Client: An arginine on one of the target's helices stands out at this site, because the nanobody meets it with both backbone and side-chain contacts. The target is a bacterial mRNA interferase toxin of the RelE/StbE family, from a type II toxin-antitoxin system.

Target sequence: MWSVDYSAEALRTLARMDRAVAKRLRGKILALARNPLVPNNNVKKLAGIEGYRLRVGDWRIIYTLRHEVLTVVVVRVGHRREIYQ

Starting nanobody: QVQLVESGGGLVQPGGSLRLSCVASGFLFEYSINMYMGWFRQAPGKEREGLSRIKLDGDPTTSYSDSVKGRFTISRDNAKNTVYLQMNSLKPEDTAVYYCARGRSGSLGTLNVNYWGQGTQVTVSS

Modelled complex:
Amino acid sequence: MWSVDYSAEALRTLARMDRAVAKRLRGKILALARNPLVPNNNVKKLAGIEGYRLRVGDWRIIYTLRHEVLTVVVVRVGHRREIYQ
Amino acid sequence: QVQLVESGGGLVQPGGSLRLSCVASGFLFEYSINMYMGWFRQAPGKEREGLSRIKLDGDPTTSYSDSVKGRFTISRDNAKNTVYLQMNSLKPEDTAVYYCARGRSGSLGTLNVNYWGQGTQVTVSS
């Protein structure tokens, strides 16, 4: 199982959102961290930069992997219309 | 930036007790996944030794070194982003600088520590 770290921006977003939504997103991040290397239809590799996008309903979780320390780094969390701004 | 700030150190007589606190900022215990907080100490002229660790997510799994087991208790309050070390039956050989640490495993070694606090002095003396 991989560890999870969060950027300051990602933490602020999770803290501001509805608690039920934040709990759901945390549950999906936990599931990803069990083995983030397995194929997953909700994951897309980002173009032109290092990182991935996990889709959870209308929400998107941008993350990177630090393979040497088995850590998922959640960089940004946002609504699908706003995540790339 | 992750910061760990210890408090609660001081001078105490043999047989006494102290409670150390470590307040974390830059991450939240509540959102941590597969992360640990721990306590280490370093006496003058000695290597830093791991004393105890506690898992931040799920059930609070704990571990202790043989040198402190039964005398020291680690605990956490995730809502306060704080980990504690209750130290009882203190001995002169417990005199050291005590460090809070965050790491990726429950082992008492330093290899998986990624952040250290500045330390707080504990002195056990008559």

How should I read the comparisons?

Consultant: None of these binders has been made or assayed, so every structure and binding effect is a prediction. Numbering runs sequentially along each chain, with no antibody scheme, which makes your arginine Arg26. All substitutions are in the binder, and each mutant is compared with the parent sequence, meaning the best design so far.

Client: What does Pro60Ala do in CDR2?

Consultant: It is predicted to be neutral. Neither proline nor alanine keeps a steady contact with the target, and the ring's rigidity seems to matter little here. The parent sequence stays.

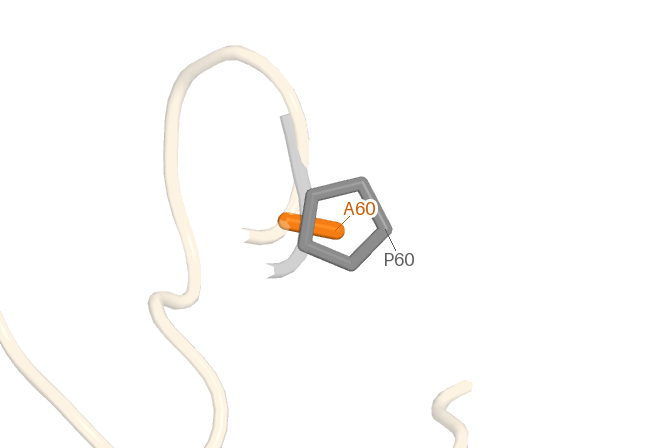
Pro60Ala is shown with the old side chain gray and the new one orange; target residues, blue in close-ups, are too distant to appear. Each close-up shows one of several predicted models, with close polar atoms joined by dashes; the description keeps to bonds found in a majority of the models.

Client: And Tyr31Arg, in CDR1?

Consultant: That ranks far lower. Tyrosine lies against the target's Tyr6, Leu11 and Leu14, and its backbone hydrogen-bonds to Tyr6. With arginine, no reliable binding arrangement emerges. A flexible, charged chain probably suits this greasy patch poorly.

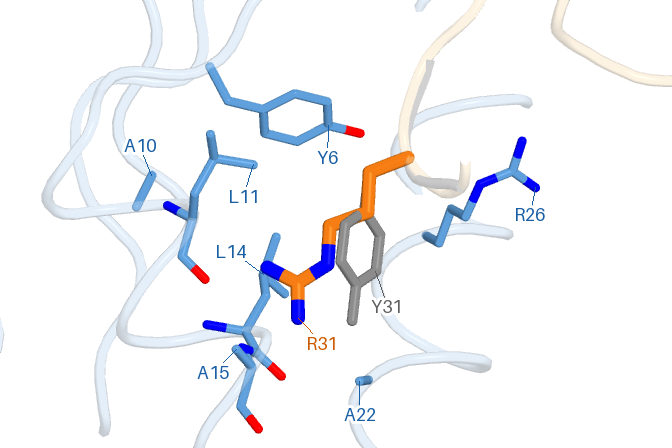
Tyr31Arg is overlaid on the parent's pose near target Tyr6, Leu11 and Leu14.

Client: What about Tyr31Phe?

Consultant: It is predicted to strengthen binding, and Phe31 enters the parent sequence. The backbone bond to target Tyr6 survives, and the ring still meets Tyr6 and Leu14 while trading Leu11 for Ala22 and Arg26. Losing the hydroxyl may let it settle more comfortably against the helices. Elsewhere, binder Leu28 gains contact with target Leu11, and binder Arg104 hydrogen-bonds to target Thr71.

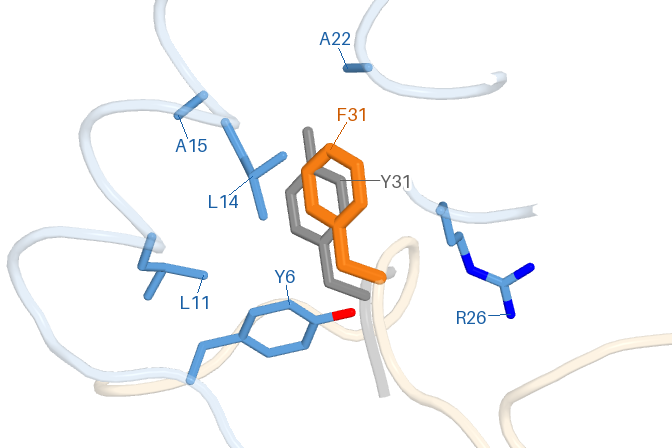
Tyr31Phe appears among target Tyr6, Leu11, Leu14, Ala22 and Arg26.

Client: How does Ile33Glu fare, further along CDR1?

Consultant: It is predicted to be strongly deleterious. Isoleucine pairs its backbone with that of target Val4 and nestles among Val4, Arg26, Ile29 and Leu30. The glutamate mutant cannot be placed with confidence. Burying a charge among those hydrocarbon groups likely costs more than the nearby arginine could repay.

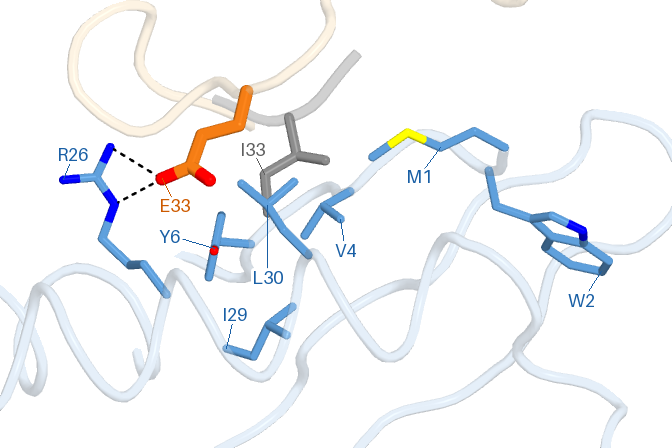
Ile33Glu is drawn with target Val4, Arg26, Ile29 and Leu30.

Client: And its neighbor, Ser32Leu?

Consultant: That is inferior by the score. The backbone bond to target Arg26 remains, leucine reaches target Tyr6, and binder Met35 picks up target Asp5. However, binder Leu28 loses target Leu11. The added bulk may nudge the loop, so a new contact need not be a net gain.

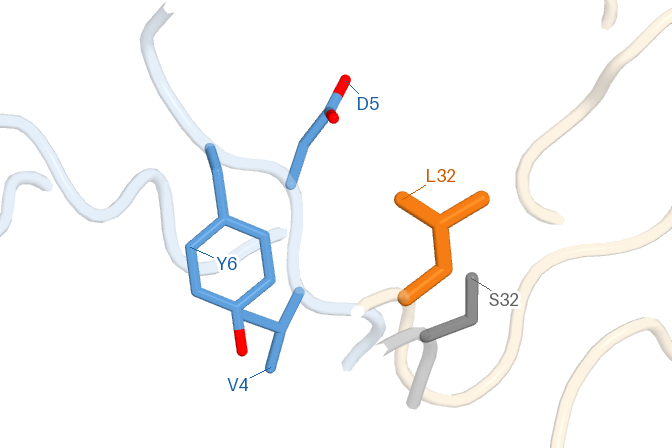
Ser32Leu is shown beside target Val4, Asp5 and Tyr6.

Client: What happens with Phe31Val?

Consultant: Binding is predicted to weaken sharply. Phenylalanine spans target Tyr6, Leu14, Ala22 and Arg26, whereas valine gives no trustworthy complex. Being hydrophobic is apparently insufficient without the ring's reach and flat face.

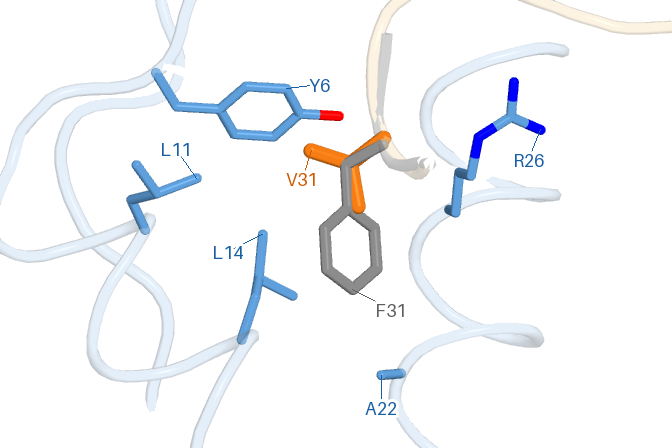
Phe31Val is superposed on the parent's pose with target Tyr6, Leu14, Ala22 and Arg26.

Client: Where does Asn34Tyr, also in CDR1, rank?

Consultant: Far lower. Asparagine hydrogen-bonds to the backbone of target Met1 and rests against Met1 and Ser3, while its own backbone bonds to Ser3. Tyrosine leaves the docking uncertain, plausibly because it is too large to reproduce that close polar fit.

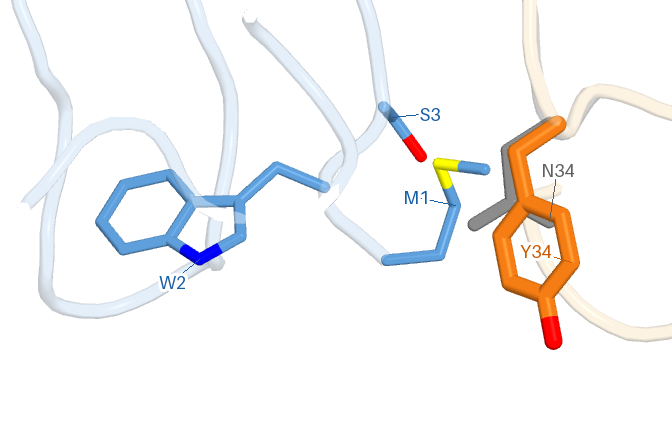
Asn34Tyr appears next to target Met1, Trp2 and Ser3.

Client: What is the prediction for Phe31Glu?

Consultant: It is strongly deleterious in the prediction. The ring's contacts with target Tyr6, Leu14, Ala22 and Arg26 give way to no dependable arrangement. Target Arg26 might seem to invite an acid, but the surrounding surface is largely nonpolar and probably disfavors one.

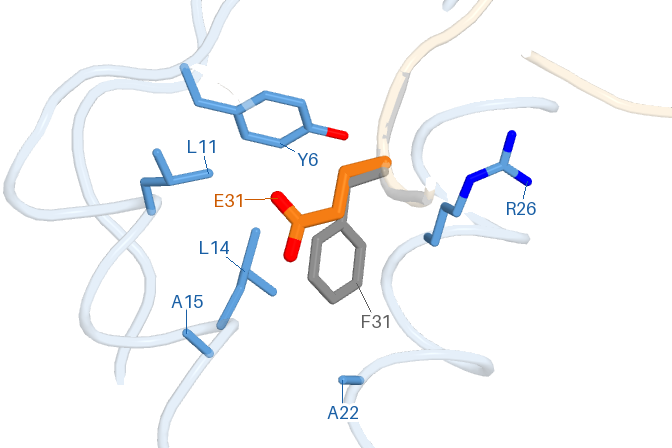
Phe31Glu is laid onto the parent's pose near target Tyr6, Leu14 and Arg26.

Client: And Phe31Thr?

Consultant: It is far inferior by the score, and its placement is unresolved. Threonine is shaped much like valine, with a hydroxyl replacing a methyl, so it presumably cannot fill the ring's space between target Tyr6 and the helices either.

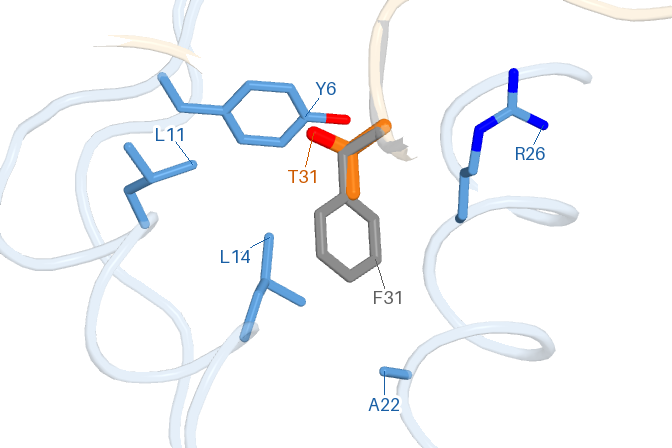
Phe31Thr is overlaid on the parent's pose with target Tyr6, Leu14 and Ala22.

Client: What does Met37Val do at the end of CDR1?

Consultant: It is predicted to be beneficial, so the parent sequence now carries Phe31 and Val37. Neither methionine nor valine touches the target steadily, but binder Asn34 gains a hydrogen bond to target Ser3. The effect may be indirect, through the way the loop is supported.

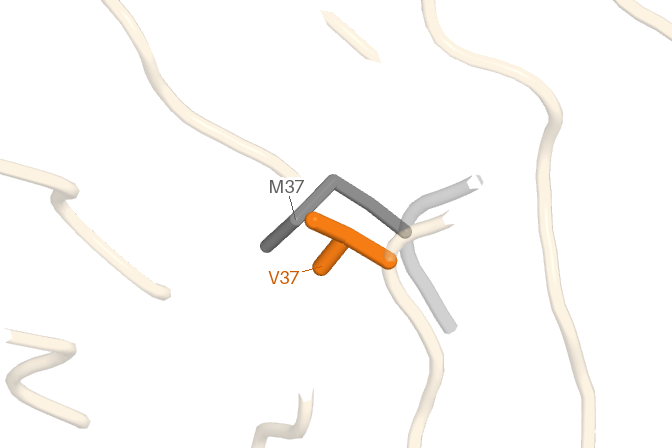
Met37Val is shown with no target residue close enough to draw.

Client: How about Met35Ile, nearby?

Consultant: That ranks much lower. Methionine rests on target Ser3, while isoleucine only grazes Ser3 and Val4. A long, flexible side chain may lie along this strand more easily than one that branches beside the backbone.

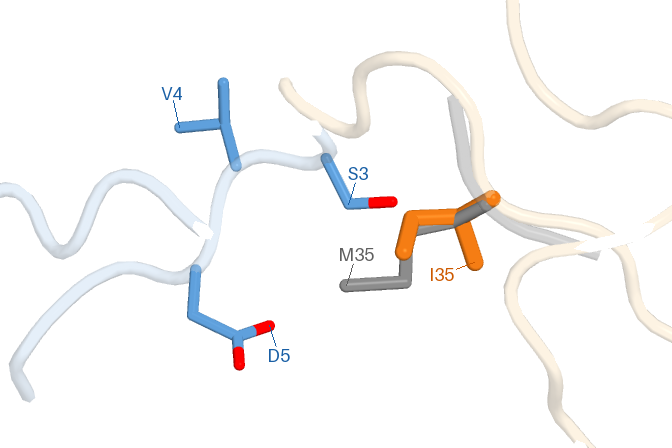
Met35Ile is drawn with target Ser3, Val4 and Asp5.

Client: In CDR3, what about Arg104Asn?

Consultant: It is predicted to weaken binding. Arginine lies against target Ser3 and Val69, whereas asparagine merely brushes those residues and Thr71. Since the arginine makes no salt bridge here, lost reach is a reasonable explanation.

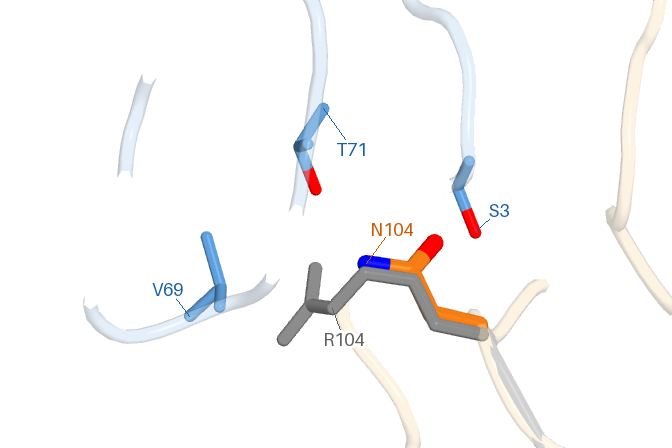
Arg104Asn appears with target Ser3, Val69 and Thr71.

Client: Back in CDR1, how does Ser32Pro compare?

Consultant: It is much inferior by the score. Serine's backbone hydrogen-bonds to target Arg26, and the proline mutant has no convincing bound position. Proline restricts the backbone and removes its amide hydrogen, which could distort the stretch between binder Phe31 and Ile33. Together with the leucine result, this suggests a need for something small and adaptable.

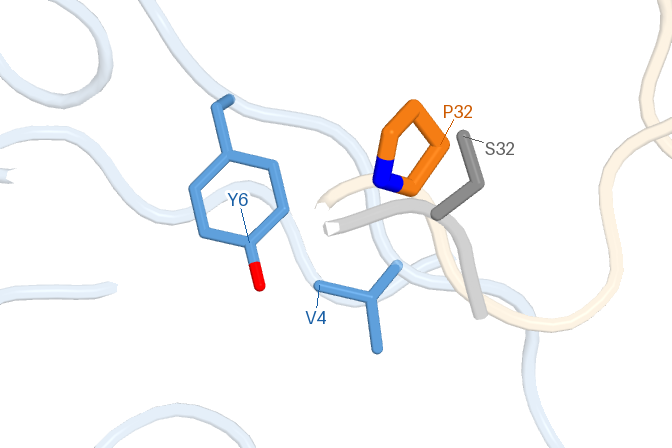
Ser32Pro is shown near target Val4 and Tyr6.

Client: What comes of Asn114Asp in CDR3?

Consultant: It ranks higher, and Asp114 joins Phe31 and Val37 in the parent sequence. Asparagine has no lasting target contact, while aspartate sits near target Asp5, where like charges would ordinarily repel. Binder Met35 does gain contact with Asp5, but the contacts do not really explain the improvement.

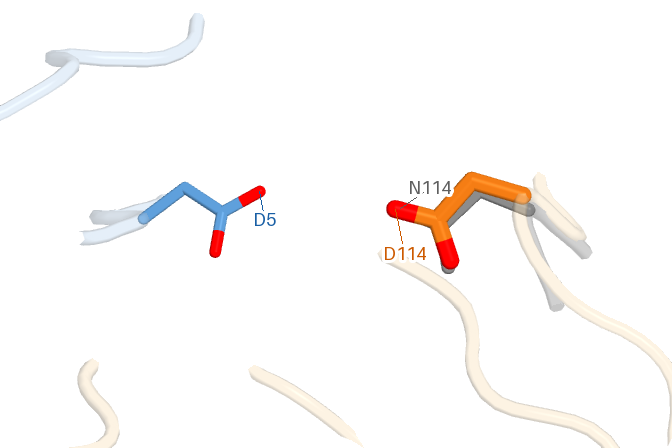
Asn114Asp is drawn beside target Asp5.

Client: And Asp57Ser in CDR2?

Consultant: It is predicted to be highly deleterious. Aspartate only skims target Arg26, and serine has no steady contact, yet the whole binder shifts. Binder Ser32 loses its backbone bond to Arg26, and binder Ile33 loses both its backbone pairing with target Val4 and its contact with Arg26. The negative charge may help orient the binder around that arginine.

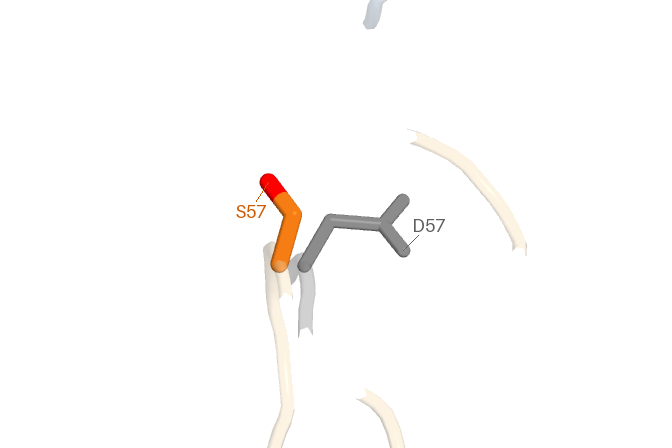
Asp57Ser is shown with the old binder laid onto the new pose and no target residue near enough to draw.

Client: How does Phe31Ala rank?

Consultant: Far below the parent sequence. The ring's contacts with target Tyr6, Leu14, Ala22 and Arg26 are replaced by no credible complex. A methyl group likely leaves most of that space empty, consistent with the other nonaromatic residues tried here faring badly.

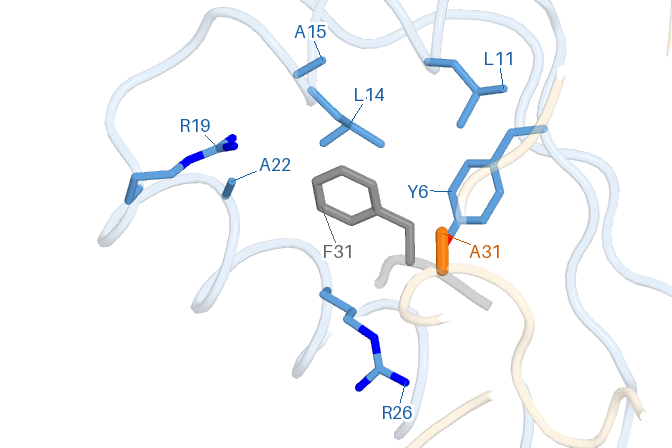
Phe31Ala is superposed on the parent's pose among target Tyr6, Leu14, Ala22 and Arg26.

Client: What about Leu28Lys, early in CDR1?

Consultant: That is predicted to weaken binding greatly. In this parent, leucine only lightly touches target Leu11 and Ala15, yet lysine leaves the binder without a well-defined position. A charge may be unwelcome at this nonpolar edge, or leucine may help shape the loop. Such light contacts cannot settle which.

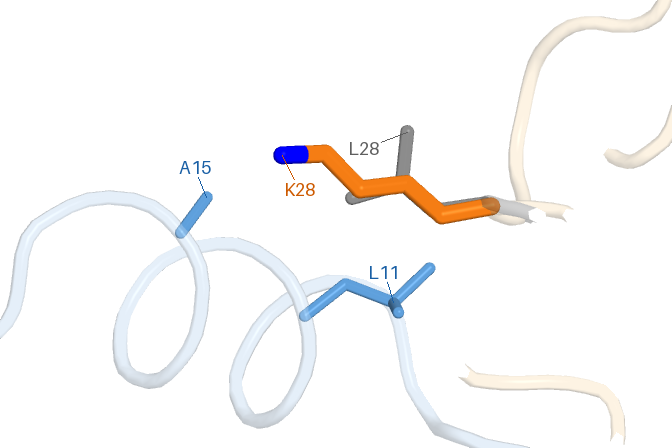
Leu28Lys is overlaid on the parent's pose beside target Leu11 and Ala15.

Client: And Asn34Ile?

Consultant: It ranks far lower. Asparagine fits against target Met1 and Ser3 and hydrogen-bonds to both, while isoleucine yields no reliable docking. Its side chain is fairly compact but cannot form those bonds. Taken with tyrosine, it suggests that both size and polar geometry matter.

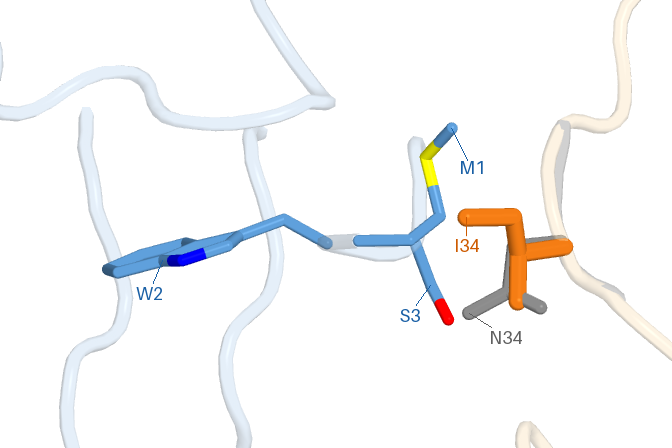
Asn34Ile appears with target Met1, Trp2 and Ser3.

Client: Which design is best overall?

Consultant: Tyr31Phe + Met37Val + Asn114Asp ranks far higher than the start, and its interface is predicted with confidence.

Final sequence: QVQLVESGGGLVQPGGSLRLSCVASGFLFEFSINMYVGWFRQAPGKEREGLSRIKLDGDPTTSYSDSVKGRFTISRDNAKNTVYLQMNSLKPEDTAVYYCARGRSGSLGTLNVDYWGQGTQVTVSS

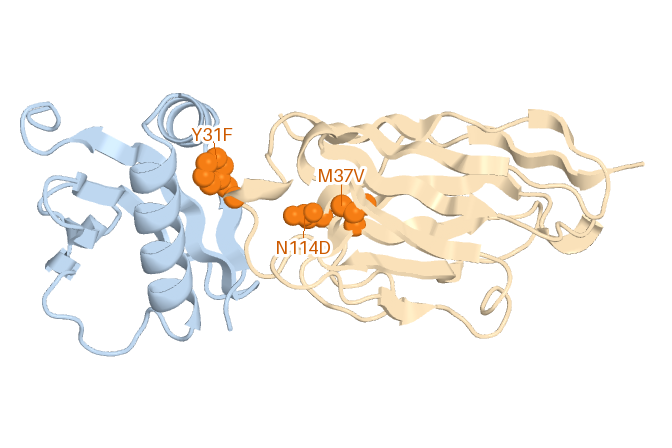
The whole final complex has the target in pale blue and the binder in pale orange, with side chains that differ from the start as orange spheres.

Client: So what does this target want from a binder?

Consultant: The predictions favor an interface carried by CDR1, with two hydrophobic anchors. One is an aromatic ring at position 31, preferably phenylalanine, against target Tyr6, Leu14, Ala22 and Arg26. The other is isoleucine at 33, against target Val4, Arg26, Ile29 and Leu30. Backbone hydrogen bonds from binder residues 30 to 33 hold the loop to target Val4, Tyr6 and Arg26, with a small serine preferred at 32. Near the target's N-terminus, they favor a compact polar asparagine at 34, a flexible methionine at 35 and a long arginine at 104.

Salt bridges join binder Glu30 to target Arg19 and binder Arg102 to target Asp5, though no mutant tests them. Around the main contacts, the predictions prefer binder Leu28, Val37, Asp57 and Asp114, so a residue with little contact is not necessarily free to change. They disfavor lysine at 28, charged or small residues at 31, bulk or proline at 32, an acid at 33, bulky or nonpolar replacements at 34, branching near the backbone at 35, and loss of the acid at 57.